Biochemist: A lysine on one of the target's loops sits where the antibody's two chains meet, with a heavy-chain glutamate and a heavy-chain arginine both close by. The target is a bacterial antibiotic biosynthesis monooxygenase, and the binder is an antibody Fv, numbered sequentially along each chain.

The target sequence is: MGIARQYVLKAAPGRGDELATALRALADRVRAVPGCEGVEILGDLADEHRFVLLERWASMEAHKRSADLLPKDSFAEVMSILGAKPEAANLTPLHSS

The starting design is: VH: QVQLVQSGGGVVQPGRSLKLSCLASGYTFTDYDMNWVKQRPGRGLEWIGRIDPKNGDTHYNQDFKDRFTISRDKSKNTLYLQMNSLRPEDTAVYYCAREERYKLGDWGQGTLVTVSS VL: DIQMTQSPSTLSASVGDRVTITCKASENIFNFLSWYQQKPGKAPKLLIYGASTLHTGVPSRFSGSGSGTDFTLTISSLQPDDFATYYCGQGFFEKGTFGQGTKVEVK

Co-folded model of the target and the binder:
């Protein structure tokens, strides 16, 4: 059974569009990792600086191995744009239509 | 030059309360998150929590959330740790630390709290 | 919560030795790992941040490596001033955590 990895990310004031662009570039790299089944970037309608990055992985092990397969500075651009610390969660899909 | 000067420690009986202070200088106080870190004698570092001094938002280690409260006074450039219902295992040195870009670069000198009957 | 596991807990070494300390995170923290040095009776000092970047004033014999979940602090040639306790820490997520510490003591 696959898992989802969720990040909640907030851009520094005025840097929302910049974060969106950086997240798209990150998502393209993550999507190419073996075991990644998809990546979505969602913007918060109530807060233009808040984003959700949702990665789908074939397994928790596949997600953990991605740390070895991605360049060590893969998240650096995103982190340079943030105005708050990321939150993360590991999630189990309960339903899909 | 960044300085964090701590005060407010001492010896207290179990069940009592104590408020620790951390006076900040040499930088714009509201621009950096502030953290409290506990270290029991002969033990490692344990993160208590963090505050954004601009808006007062706090984040806590769950082990401390029910008994410890972090606050600040922007007009005095001072960070506080309110410690309630103290137990012998709260005997420790408590550090304040300034956070910059996900690292703790500046630390106060530490304040000893001893909880003893 | 993210657990940070250091090894070894205690390390005996002589001046001139190459010292290696490891830190393992329970989740991917990319390169957002810091190393701290603490001497008895003193506050911790930041040595390395971003897994591999030396903090201002830190001697070049210190180095850090790793990303994701596995990180290493290396002292290339141990000096008398380097006998201390070392902690890894992550502040990437909302809840910060530290490793248990590694005491480097004279052999």

Structural biologist: That lysine is the target's Lys85. Every structure and every verdict on binding here is computed, and none is measured. At the start, heavy-chain Glu99 forms a salt bridge with Lys85, light-chain Glu27 forms one with the target's Arg5, and light-chain phenylalanines rest against the target's Phe75, Met79, Pro86 and Ala88.

Biochemist: What does light-chain N31W do?

Structural biologist: Predicted binding is greatly improved. Asn31, in CDR-L1, only grazes the target's Lys72, whereas tryptophan lies against Pro71, Lys72 and Phe75. Its broad ring probably covers nonpolar surface that the small amide leaves open. Nearby, light-chain Asn28 gains a hydrogen bond to the backbone of the target's His63, and light-chain Phe30 reaches Ala67. This becomes the best design so far, on which further mutants are built.

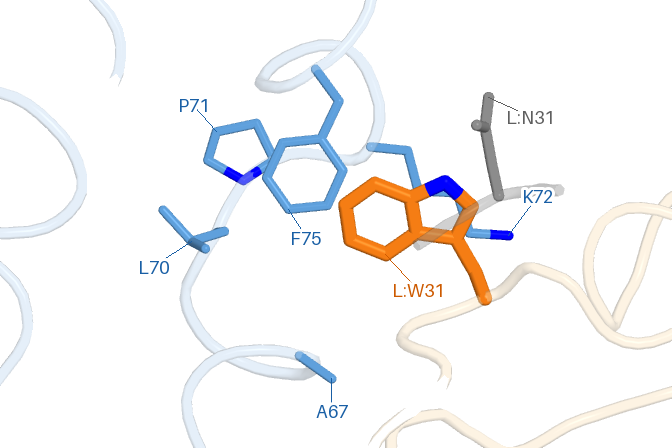
Light-chain N31W, with the old side chain in gray, the new one in orange, and target residues including Pro71, Lys72 and Phe75 in blue. The close-ups each come from a single predicted structure, whose polar contacts are dashed; the description keeps to bonds found in a majority of the models.

Biochemist: How about heavy-chain E99Y together with light-chain F32W/S52P?

Structural biologist: Predicted binding is much weaker, and the mutant cannot be placed reliably on the target. Beforehand, Glu99 in CDR-H3 pairs with Lys85, Phe32 in CDR-L1 contacts Phe75 and Met79, and Ser52 in CDR-L2 hydrogen-bonds to Lys72. The mutations remove a charge, enlarge a ring and take away a hydroxyl all at once, so the blame cannot be assigned.

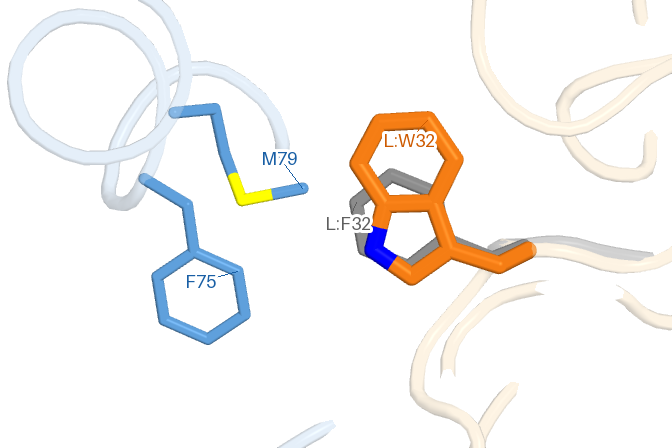
Light-chain F32W beside the target's Phe75 and Met79, with the mutant laid onto the earlier design's pose.

Biochemist: And heavy-chain R50K?

Structural biologist: Computed binding goes down sharply. Arg50, in CDR-H2, leans on the target's Lys85 despite their like charges. Lysine keeps the positive charge but lacks the flat guanidinium group, which may pack better there. With no dependable model of the mutant complex, that remains a guess.

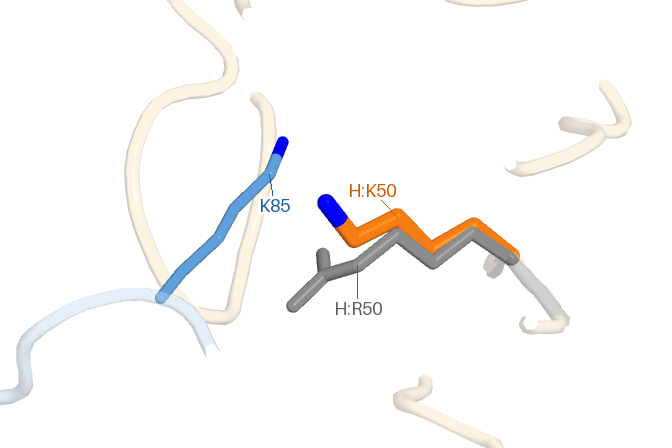
Heavy-chain R50K near the target's Lys85, with the mutant superimposed on the earlier design's pose.

Biochemist: What happens with light-chain F32Y?

Structural biologist: It is strongly disfavored by the calculation. Phe32 touches both Phe75 and Met79 on a target helix, and tyrosine keeps only Met79. The added hydroxyl may fit poorly against this greasy patch and shift the ring away from Phe75.

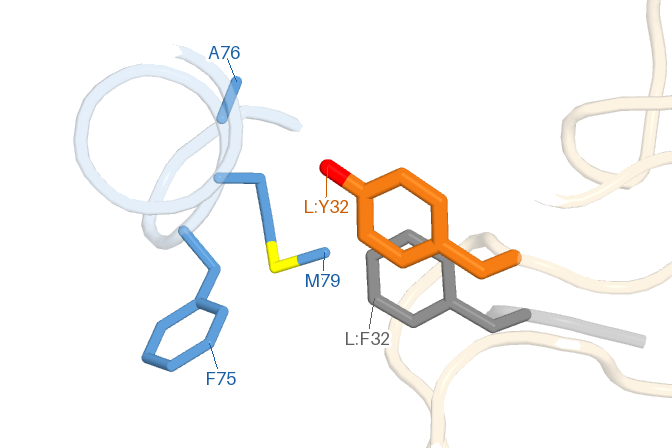
Light-chain F32Y with the target's Phe75, Ala76 and Met79.

Biochemist: And light-chain F93M?

Structural biologist: Predicted binding is greatly reduced. Phe93, in CDR-L3, lies across the target's Pro86 and Ala88, while methionine reaches only Ala88. Light-chain Asn28 also lets go of His63, and light-chain Phe32 of Phe75. A rigid ring seems to seat the light chain in a way that a flexible side chain does not.

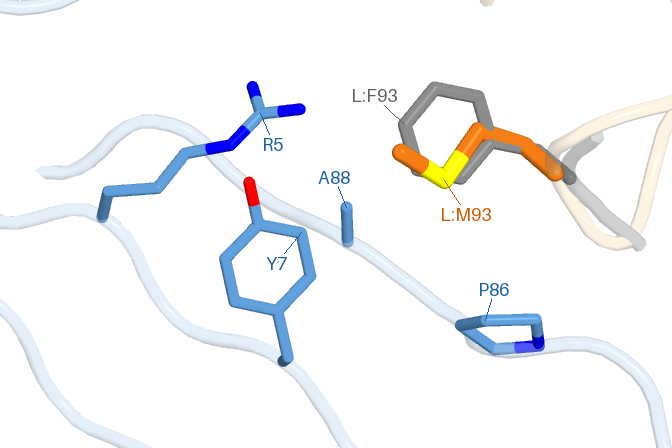
Light-chain F93M among the target's Arg5, Tyr7, Pro86 and Ala88.

Biochemist: What about light-chain F32L/G50K/E94I?

Structural biologist: The combination is predicted to weaken binding severely, and its placement is uncertain. In the best design so far, Phe32 covers Phe75 and Met79, the backbone of Gly50 hydrogen-bonds to the target's Lys72, and Glu94 makes a backbone-to-backbone hydrogen bond with Pro86. Losing a ring could hurt, as could putting a lysine beside Lys72 or a branched side chain at 94, but this mutant cannot separate them.

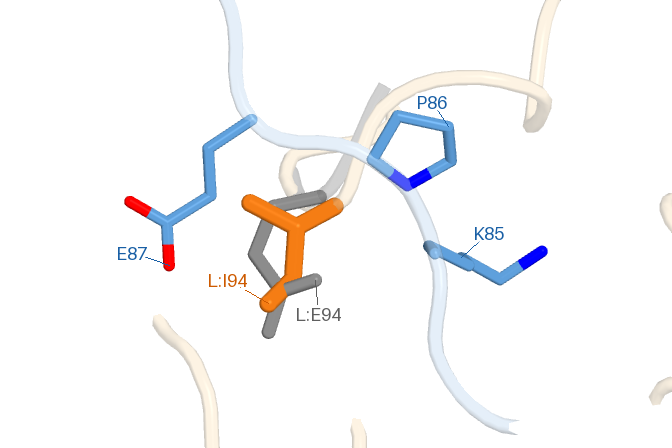
Light-chain E94I next to the target's Lys85, Pro86 and Glu87.

Biochemist: How does light-chain G91Y fare?

Structural biologist: Predicted binding is essentially unchanged. This CDR-L3 position hydrogen-bonds to the target's Lys85 through its backbone, which tyrosine does too. The ring adds no steady contact, and light-chain Trp31 loses touch with Pro71. Glycine stays.

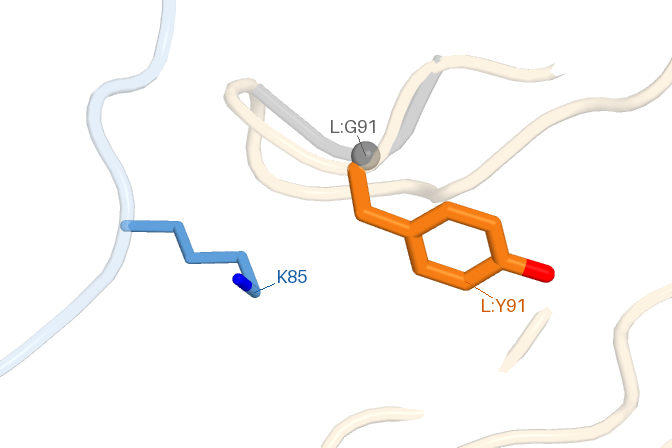
Light-chain G91Y and the target's Lys85.

Biochemist: Take heavy-chain E99Y with light-chain N28F/F30E.

Structural biologist: Computed binding goes down a long way, with no trustworthy arrangement of the complex. The mutant gives up the charge that Glu99 offers Lys85 and the amide with which Asn28 bonds to the backbone of His63. It also puts a carboxylate where Phe30 meets the nonpolar Ala67 and Phe75. Any of these could be costly.

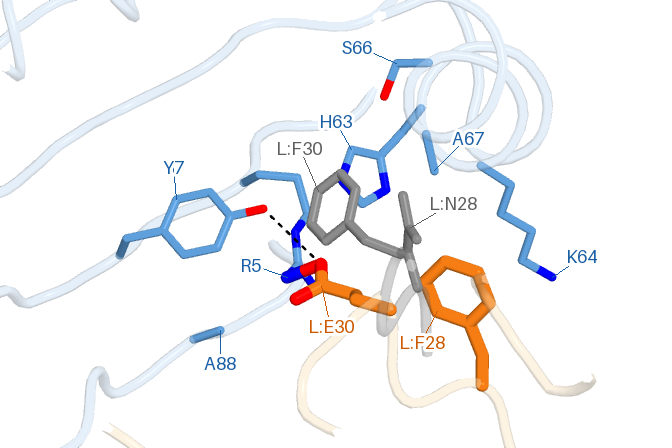
Light-chain N28F/F30E with nearby target residues, including His63, Lys64, Ser66 and Ala67.

Biochemist: What does heavy-chain R50E do?

Structural biologist: Predicted binding is much stronger. Glutamate still rests against the target's Lys85, but a salt bridge replaces the meeting of two positive charges, which is the likely reason. Lys85 now pairs with both heavy-chain Glu50 and Glu99. Elsewhere, the backbone of light-chain Asn28 gains a hydrogen bond to Arg5. This is now the best design so far.

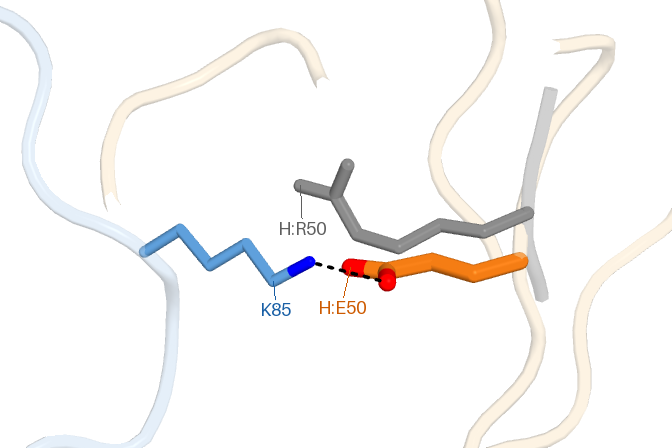
Heavy-chain R50E beside the target's Lys85.

Biochemist: And light-chain E27V?

Structural biologist: The calculation disfavors it heavily. Glu27, in CDR-L1, forms a salt bridge with Arg5 on a target strand. Valine is short and uncharged, and merely brushes Arg5 and Asn90, so the lost charge pair probably accounts for the drop.

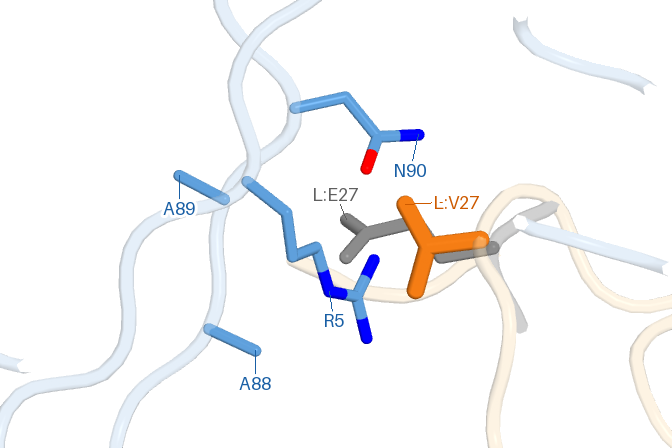
Light-chain E27V with the target's Arg5, Ala88, Ala89 and Asn90.

Biochemist: What comes of light-chain E94Q?

Structural biologist: Computed binding stays about level. The backbone hydrogen bond with the target's Pro86 survives, and glutamine adds contact with Lys85 and Glu87 without evident benefit. The charge here seems to matter little, and the mutation is not kept.

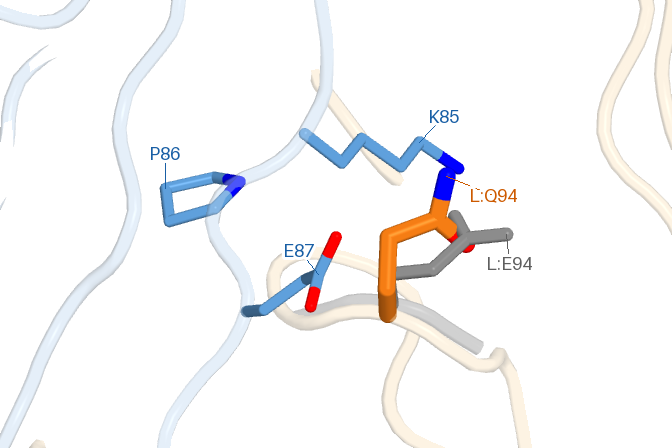
Light-chain E94Q alongside the target's Lys85, Pro86 and Glu87.

Biochemist: And heavy-chain E99S?

Structural biologist: Predicted binding is reduced. The salt bridge to Lys85 disappears, serine makes no lasting contact with the target, and heavy-chain Tyr102 also comes off Lys85. Even with heavy-chain Glu50 present, the carboxylate at 99 appears to contribute.

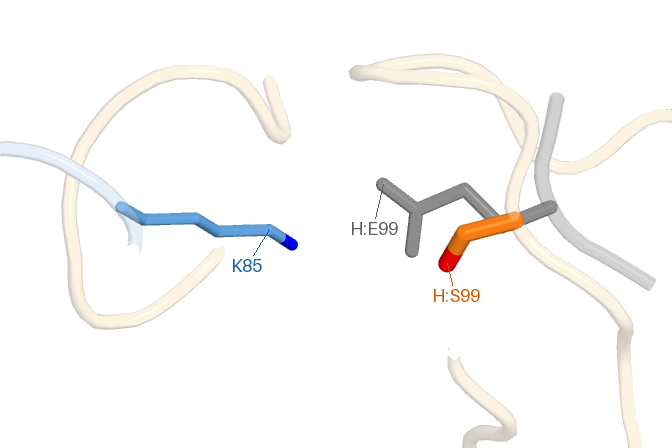
Heavy-chain E99S and the target's Lys85.

Biochemist: How about light-chain W31M?

Structural biologist: Predicted binding is far weaker. In the best design so far, Trp31 covers the target's Leu70, Lys72 and Phe75, whereas methionine touches Ala76 instead. Light-chain Asn28 loses its hydrogen bonds to Arg5 and His63 too. Being hydrophobic is apparently not enough, and the broad ring may hold CDR-L1 in position.

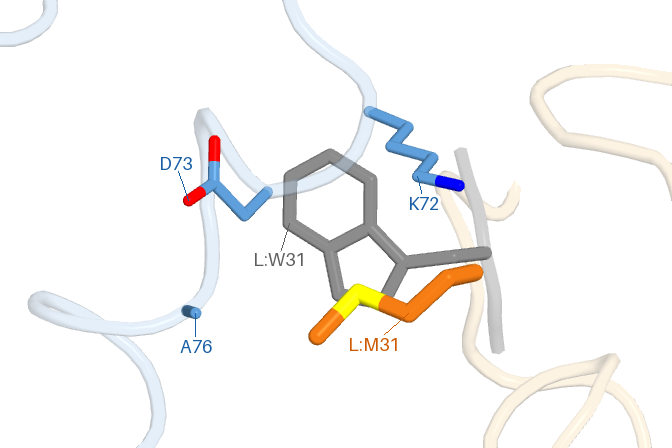
Light-chain W31M near the target's Lys72, Asp73 and Ala76, with the earlier binder laid onto the new pose.

Biochemist: What about heavy-chain E50Y with light-chain E94Q/K95P?

Structural biologist: Together they are predicted to strengthen binding. Tyr50 gives up the salt bridge but still lies against the target's Lys85 and hydrogen-bonds to its backbone. Gln94 keeps the backbone bond with Pro86, and neither lysine nor proline at 95 has a steady target contact. Light-chain Trp31 also gains Ala67.

E94Q alone makes little difference, which points toward the tyrosine, a stiffening of CDR-L3 by proline, or the combination, though no mutant separates these. All three mutations carry forward into the new best design so far.

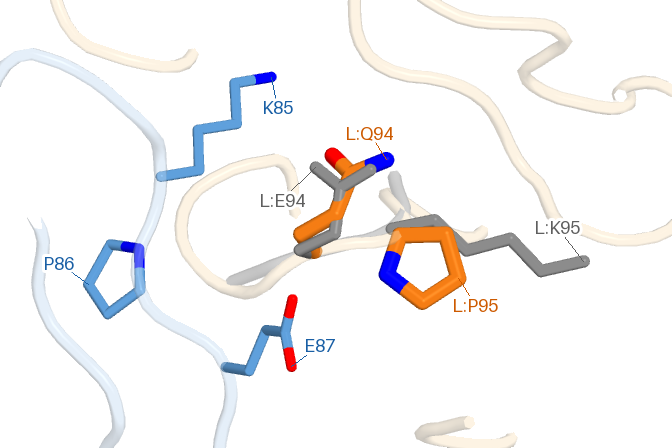
Light-chain E94Q/K95P beside the target's Lys85, Pro86 and Glu87.

Biochemist: What does light-chain F93Y do?

Structural biologist: Computed binding goes down. Tyrosine touches the same target residues as phenylalanine: Tyr7, Pro86 and Ala88. Light-chain Phe30 gains Ser66, while light-chain Asn28 loses its backbone hydrogen bond to Arg5. The hydroxyl may nudge the neighboring loop, but the contacts do not clearly explain the loss.

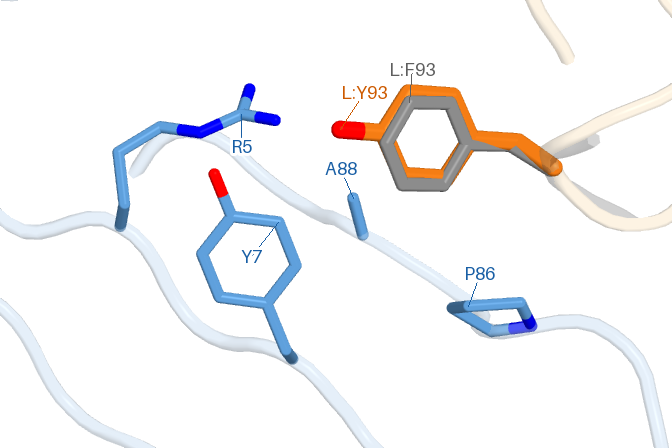
Light-chain F93Y with the target's Arg5, Tyr7, Pro86 and Ala88.

Biochemist: And light-chain S52Y?

Structural biologist: Predicted binding is more or less unchanged. Serine hydrogen-bonds to the target's Lys72, and tyrosine rests against that lysine instead. One interaction seems to compensate for the other, and serine is retained.

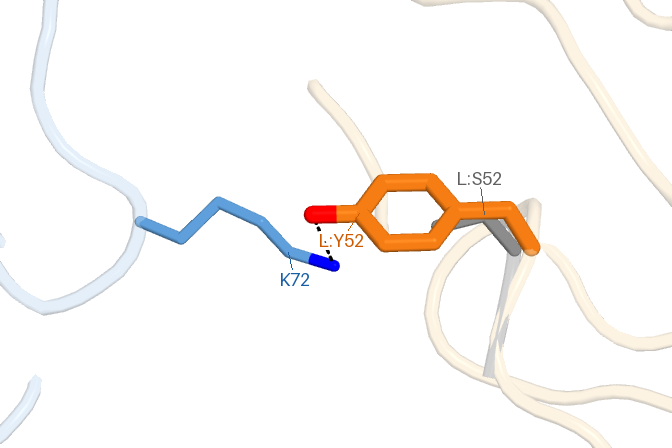
Light-chain S52Y next to the target's Lys72.

Biochemist: How does light-chain W31S fare?

Structural biologist: Predicted binding is weaker. Trp31 by now spans the target's Ala67, Leu70, Pro71, Lys72 and Phe75, while serine scarcely reaches Lys72. Light-chain Asn28 picks up a hydrogen bond to Ser66, which apparently cannot make up for the uncovered surface.

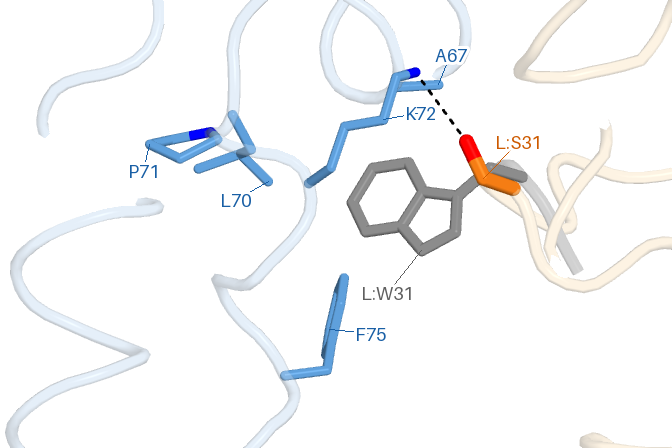
Light-chain W31S with the target's Ala67, Leu70, Pro71, Lys72 and Phe75.

Biochemist: Which design comes out best overall?

Structural biologist: The one that differs from the start by heavy-chain R50Y and light-chain N31W/E94Q/K95P. Its predicted binding is much stronger than the starting design's, and its interface is modelled with confidence.

Its sequence is: VH: QVQLVQSGGGVVQPGRSLKLSCLASGYTFTDYDMNWVKQRPGRGLEWIGYIDPKNGDTHYNQDFKDRFTISRDKSKNTLYLQMNSLRPEDTAVYYCAREERYKLGDWGQGTLVTVSS VL: DIQMTQSPSTLSASVGDRVTITCKASENIFWFLSWYQQKPGKAPKLLIYGASTLHTGVPSRFSGSGSGTDFTLTISSLQPDDFATYYCGQGFFQPGTFGQGTKVEVK

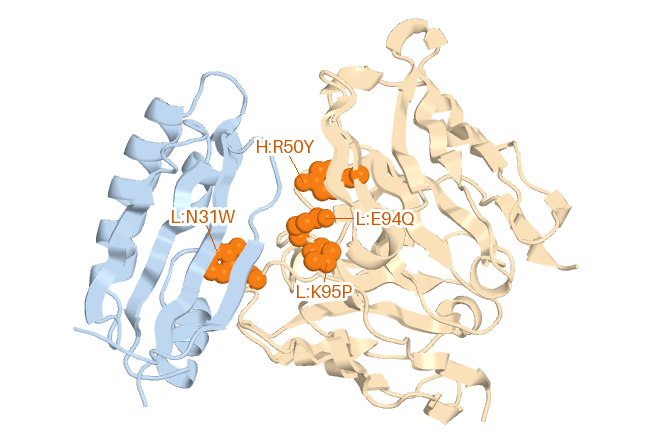
The whole final complex, with the target in pale blue, the binder in pale orange, and side chains that differ from the start as orange spheres.

Biochemist: So what does this target want from a binder?

Structural biologist: The predictions favor aromatic rings on its nonpolar surface. Light-chain 31 does best as tryptophan, covering the target from Ala67 to Phe75, and asparagine, methionine and serine all fall short. Phenylalanine is preferred at light-chain 32, against Phe75 and Met79, and at light-chain 93, against Tyr7, Pro86 and Ala88.

They also favor partners for the target's positive charges: glutamate at light-chain 27 for Arg5 and at heavy-chain 99 for Lys85. Heavy-chain 50, also facing Lys85, suits glutamate, or tyrosine in the company of light-chain Gln94 and Pro95. Light-chain 91 and 94 bond through their backbones, and they and light-chain 52 each tolerate the single mutation tried.

On these predictions, the things to avoid are a positive charge at heavy-chain 50, loss of the carboxylate at light-chain 27 or heavy-chain 99, a hydroxyl on the ring at light-chain 32 or 93, and a flexible or small side chain in place of the ring at light-chain 31 or 93.